# Fitting a minibinder to a DUF7793 domain

A tyrosine sits on one helix of our target, between a phenylalanine and a methionine, with charged residues farther out. The target is a DUF7793 domain-containing protein from Flavobacteriaceae, possibly just one domain of it, and the binder is a 63-residue, two-helix miniprotein. Every structure and outcome here is computed, and none has been confirmed by experiment.

Target: MGKTGYGNNQVADIHIDNGILHFVYKPNTILNLKNATAAVNQRLAVQKDRAYPIFCDVRGLVSSDKEGRDYLAKQGSVLVKAVGILASDPLTNRIISFYMNNSKPRIPTKVFSQRFAALSFLEKFTGSK

Starting binder: MDDDDDDTDARRREARRLARRFVRQIRRELRRSGASDEEIDEVIEEIERELRRFGAVLAFLFN

Computed backbone of the complex, before any changes:
């Protein structure tokens, strides 16, 4: 498999850097059950038994199907302290913000248009305390 | 044991309800600003494409 702190699969590059797990969708990714399962398994393998704040770069994601989404809804938040989502498109930011304001996610979650802002938010959850 | 499947189904139903509510809000805003029905439909189609694109991201919000 990959190096500790590294995991590569068809949908995402996954690694840990300075206490943050980076989950970066590859360009032109269409998520389905098979690759969602592989990505979650690789993320959990990289994390071992530790929870991490997650930086999730969704700019490479083009679409997803129902089975992939259902799998992530069940298993996608295991060992997650917080999520910082990088989505540079204003419409995407508005949609995600609407969901955040109108539901109560169980873990702290925010969307950002810039990488540095997402990482700054996540630093609060790196376990320095 | 279908508790996990039932909870996931409930969360998906909530996600769809929120999507419909968001769409209704956008339609009202566009109508108040004078947008034509065709302009509104184009914006709604774009919203629906983005929801399909980011459904995996929304999984974290509902579980």
């Amino acid at each position: 498999m990959g190096k500790t702190g590294y995991g590569n699969n068809q949908v995402a590059d996954i690694h840990i850097d300075n206490g943050i797990l980076h989950f970066v969708y590859k360009p032109n990714t269409i998520l389905n059950l098979k690759n969602a399962t592989a990505a979650v398994n690789q993320r959990l393998a990289v994390q071992k038994d530790r929870a991490y704040p997650i930086f999730c770069d969704v700019r490479g994601l083009v679409s997803s199907d129902k089975e992939g989404r259902d799998y992530l809804a069940k298993q996608g938040s295991v060992l997650v302290k917080a999520v910082g989502i990088l989505a540079s498109d204003p419409l995407t930011n508005r949609i995600i913000s609407f969901y955040m304001n109108n539901s109560k996610p169980r873990i702290p979650t925010k969307v950002f248009s810039q990488r540095f802002a997402a990482l700054s938010f996540l630093e609060k959850f790196t376990g320095s305390k | 044991m279908d508790d996990d499947d039932d909870d996931t189904d409930a969360r998906r139903r909530e996600a769809r309800r929120l999507a419909r509510r968001f769409v209704r809000q956008i339609r009202r805003e566009l109508r108040r600003s004078g947008a034509s029905d065709e302009e509104i439909d184009e914006v709604i189609e774009e919203i629906e494409r983005e929801l399909r694109r980011f459904g995996a991201v929304l999984a974290f919000l509902f579980n």

That tyrosine is the target's Y99. Each trial puts mutations into the template, meaning the best binder so far, and compares the variant with it.

## Trial 1

Does F22V/F62M make this a better or a worse binder? A worse one, by prediction. The template's F22 lies against the target's R94, I95 and F98, and its F62 against Y99. Valine may be too short to cover that patch, but both aromatic rings go at once, and the variant cannot be placed reliably.

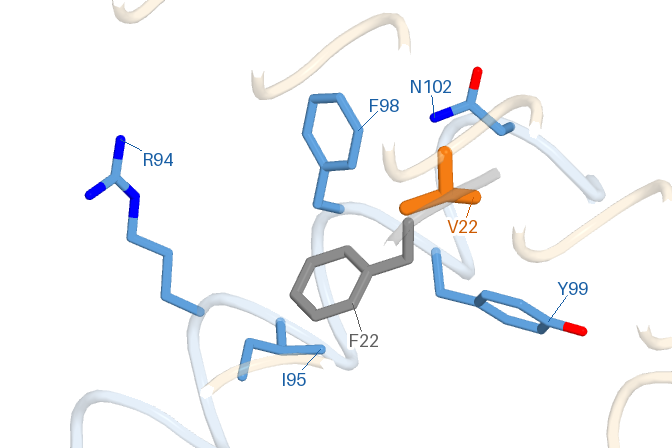
F22V near the target's R94, I95 and F98, with the old side chain gray, the new one orange and target residues blue. Dashes in these pictures mark polar contacts in a single prediction; the text goes by what most predictions agree on, which may be fewer bonds.

## Trial 2

Would F22L/A59G bind better or worse than the template? Neither; the prediction is about the same. Leucine gives up the target's R94 but keeps I95 and F98, while position 59 only grazes the target either way. A sizeable hydrophobic side chain apparently suffices at 22, even without a ring. The template stays.

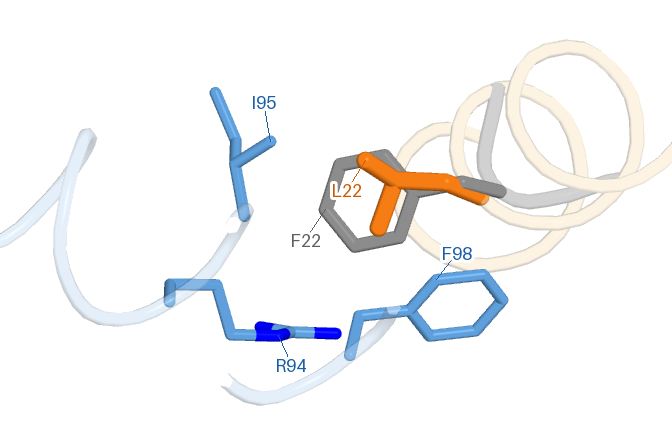
F22L beside the target's R94, I95 and F98.

## Trial 3

How does A19I/F60R stack up on binding? Behind the template, as modelled. The binder's A19 hydrogen-bonds through its backbone to the target's Y99, and F60 rests against G76, S77 and V83. Isoleucine could crowd the first site, and arginine brings charge to the uncharged second. With no dependable placement, both remain conjectures.

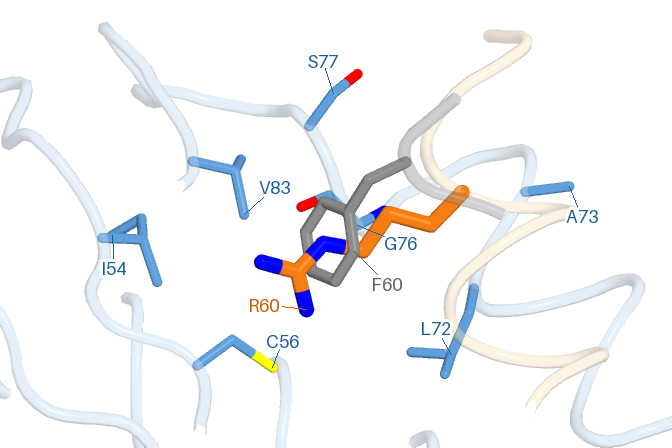
F60R near the target's L72, G76, S77 and V83.

## Trial 4

Can you judge whether F22Y/F54Y helps or hurts? It is predicted to hurt. The binder's F54 nestles against the target's V58 and T92, and F22 covers I95 and F98. Each ring gains a hydroxyl, which may find neither room nor a partner, though the variant's position is too uncertain to tell.

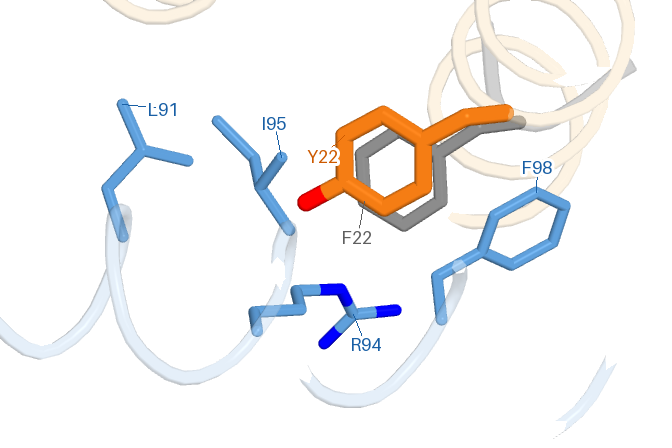
F22Y among the target's L91, R94, I95 and F98.

## Trial 5

Would D5E/R21E bind more or less tightly? About equally, by prediction. Position 5 loses its salt bridge to the target's K74, and position 21 loses its hydrogen bond to N102 while still touching F98. Neither polar link seems essential, and we keep the template.

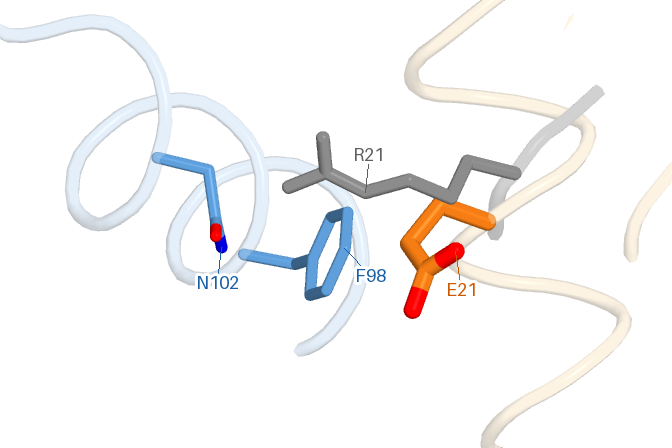
R21E beside the target's F98 and N102.

## Trial 6

Where does D5L/F60I stand against the template? Roughly level in predicted binding, so it is not kept. The bridge to the target's K74 goes again, and isoleucine merely brushes G76, S77 and V83, where phenylalanine sat closely. The large ring at 60 looks dispensable.

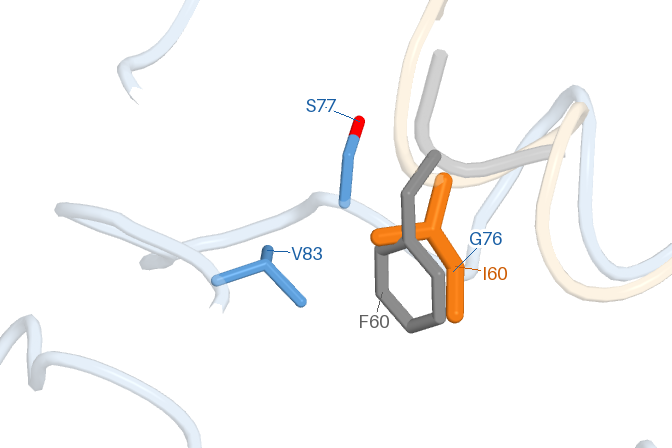
F60I beside the target's G76, S77 and V83.

## Trial 7

Is the binder better or worse with F54R/F60A? Worse, as computed, with no trustworthy fit. Arginine puts a charge where phenylalanine met the target's V58 and T92, and alanine removes the ring beside G76 and V83. Since position 60 has already tolerated losing its ring, suspicion leans toward F54R.

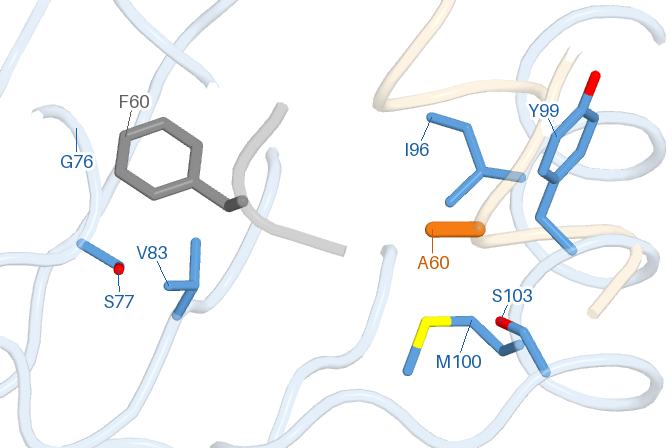
F60A near the target's G76, S77 and V83, with the variant laid onto the earlier design's pose.

## Trial 8

Would T8V/L18N strengthen or weaken binding? The prediction is weaker, and the arrangement is unresolved. The binder's T8 only skims the target's D70, A73 and K74, whereas L18 sits against F98, Y99 and N102. A polar asparagine plausibly suits those aromatic rings poorly, though the pair does not isolate it.

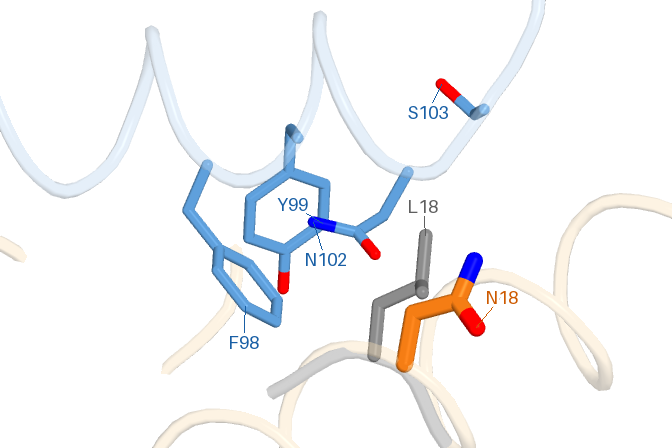
L18N near the target's F98, Y99 and N102, with the variant laid onto the earlier design's pose.

## Trial 9

How does F54N/N63V compare? It falls behind in predicted binding and cannot be positioned with confidence. Valine cannot make the side-chain hydrogen bond from the binder's N63 to the backbone of the target's A73. Asparagine takes the ring away from the target's V58, and every variant with a more polar residue at 54 has now fared worse, always alongside another mutation.

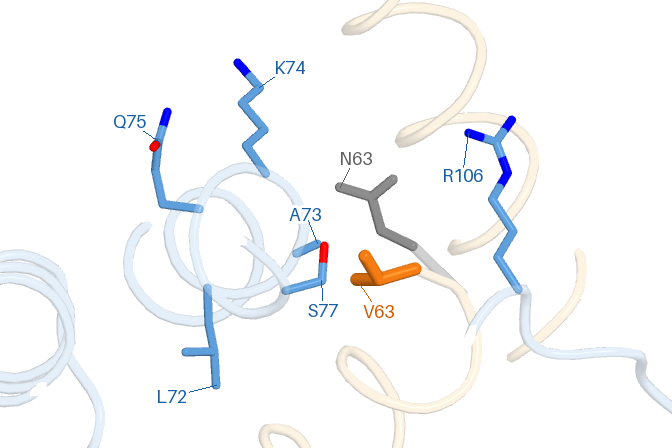
N63V near the target's A73, K74 and S77.

## Trial 10

Does L51Q/G55A give a better or a worse binder? A better one, by prediction, and it becomes the template. Position 51 shifts from the target's Y99 to I95, while 55 still lightly touches S64 and R69. Elsewhere, the binder's R53 gains a hydrogen bond to the backbone of the target's V58, and N63 gains one to S77. Alanine may also steady the helix better than glycine, but the credit is shared.

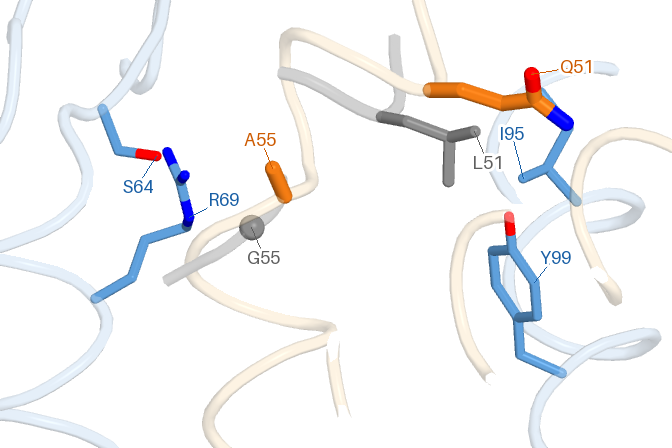
L51Q/G55A with the target's S64, R69, I95 and Y99.

## Trial 11

Would L18F/A19G bind better or worse than this template? Far worse, as modelled, with no reliable placement. Phenylalanine may be too bulky for leucine's spot against the target's F98, Y99 and N102. Glycine could also loosen the helix where its backbone bonds to Y99.

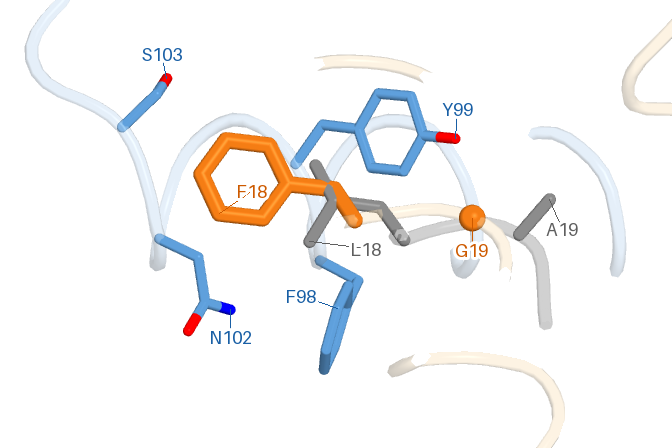
L18F/A19G near the target's F98, Y99, N102 and S103.

## Trial 12

How does R52W/A55D measure up? Far behind in predicted binding, without a settled position. The binder's R52 only grazes the target's S63, and A55 its S64 and R69, so lost contacts explain little. Perhaps there is no room for tryptophan or for a charged aspartate, despite that nearby arginine.

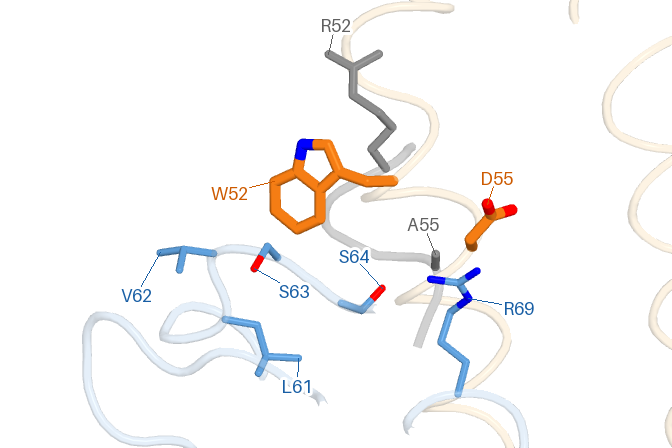
R52W/A55D near the target's S63, S64 and R69.

## Trial 13

Will F60A/L61H improve the binder or set it back? It is predicted to improve it, and both mutations carry forward. Alanine touches the target's L72 instead of G76, S77 and V83. Histidine takes over V83, leaving leucine's contacts with I85, M100 and T109, so the binder's tail seems to reseat itself. F60A also appeared in trial 7, which strengthens the case against F54R, although the template has changed.

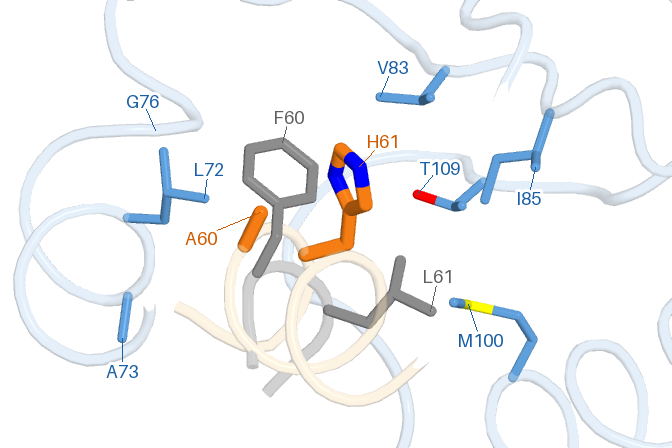
F60A/L61H with the target's L72, V83, I85, M100 and T109.

## Trial 14

Would D7R/T8V bind better or worse? Better, by prediction, giving a new template. Position 7 makes no lasting contact with either side chain. Threonine at 8 just brushed the target's D70, whereas valine lies against A73 and K74, a plausible hydrophobic gain. In hindsight, L18N is the likelier problem in trial 8.

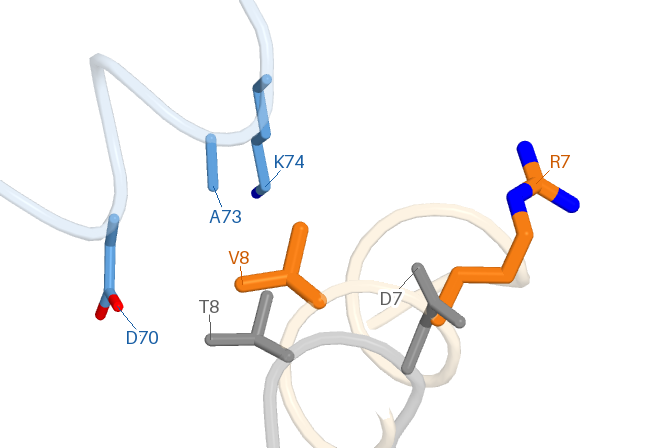
D7R/T8V with the target's D70, A73 and K74.

## Trial 15

How does A19G/E50L fare against the template? It comes out ahead in predicted binding and is adopted. Leucine keeps glutamate's contacts with the target's L91 and I95 and gives up a hydrogen bond to T92, but it removes a negative charge beside D89, probably relieving repulsion. Position 19, which had drifted out of steady contact, regains its backbone hydrogen bond to the target's Y99, and the binder's Q51 now bonds to Y99 too. That makes L18F the stronger suspect in trial 11.

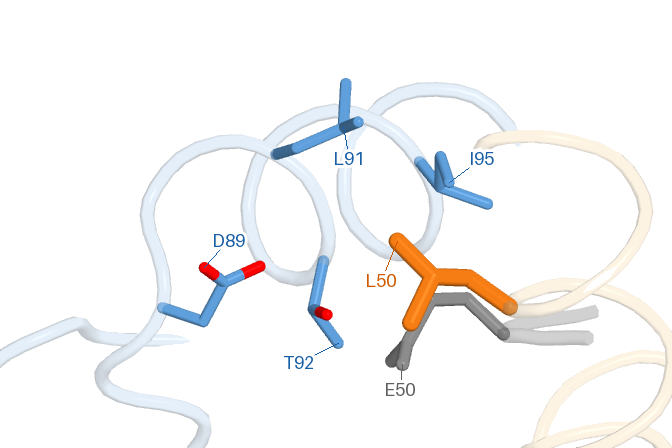
E50L with the target's D89, L91, T92 and I95.

## Trial 16

Is R21F/E46L a gain or a loss? A large predicted loss. Phenylalanine keeps the target's F98 but loses N102, while leucine settles more closely against L91. These contacts do not explain the drop, since trial 5 gave up the same N102 hydrogen bond with little effect.

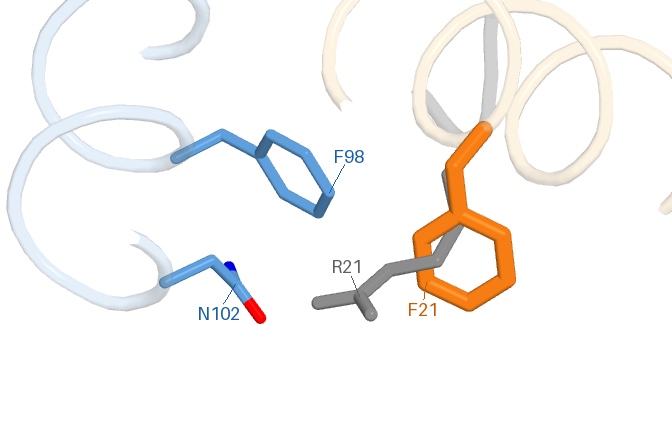
R21F beside the target's F98 and N102.

## Trial 17

Would E46R/F62L bind better or worse than the template? Neither; it is expected to bind about the same. Arginine gains a salt bridge to the target's D89 and closer contact with L91. Leucine at 62 reaches the target's S103, which the binder's L18 then loses. New contacts need not add up to an improvement, and the template stays.

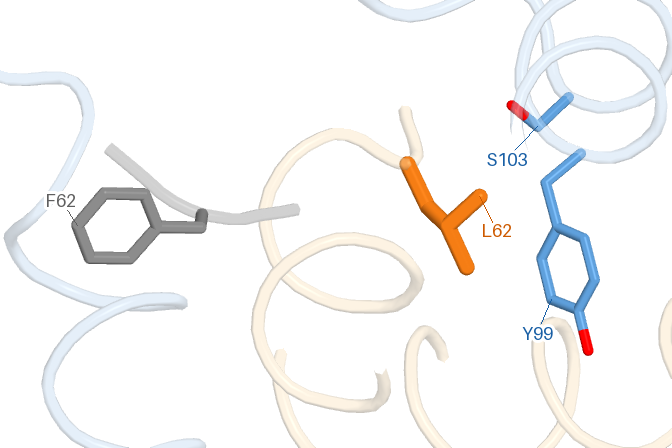
F62L near the target's Y99 and S103, with the old binder laid onto the new pose.

## What this target wants

The best design comes from trial 15 and carries D7R/T8V/A19G/E50L/L51Q/G55A/F60A/L61H. It is predicted to bind far better than the start, with a confidently modelled interface.

Final binder: MDDDDDRVDARRREARRLGRRFVRQIRRELRRSGASDEEIDEVIEEIERLQRRFAAVLAAHFN

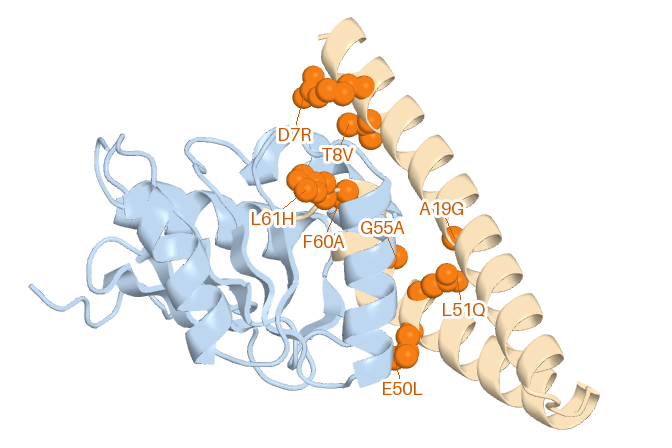
The final complex, with the target pale blue, the binder pale orange and side chains that differ from the start as orange spheres.

Mutations came in pairs, so each preference is an inference. The predictions favor a hydrophobic core: leucine at binder position 18 against the target's F98 and Y99, phenylalanine or leucine at 22 over I95 and F98, and phenylalanine at 54 against V58 and T92. The binder's I47 and L50 cover the target's L91 and I95, with no acid at 50 to repel D89.

Around that core, they favor glycine at binder position 19 and glutamine at 51, both hydrogen-bonding to the target's Y99, and R53 bonding to the backbone of the target's loop. Valine suits position 8, alanine suits 55, and alanine with histidine suits 60 and 61. Individual polar links from positions 5, 21 and 46 appear to matter less.

The predictions argue against polar or charged replacements at 54, asparagine or phenylalanine at 18, and valine or tyrosine at 22. They also disfavor A19I/F60R and, strongly, R52W/A55D and R21F/E46L.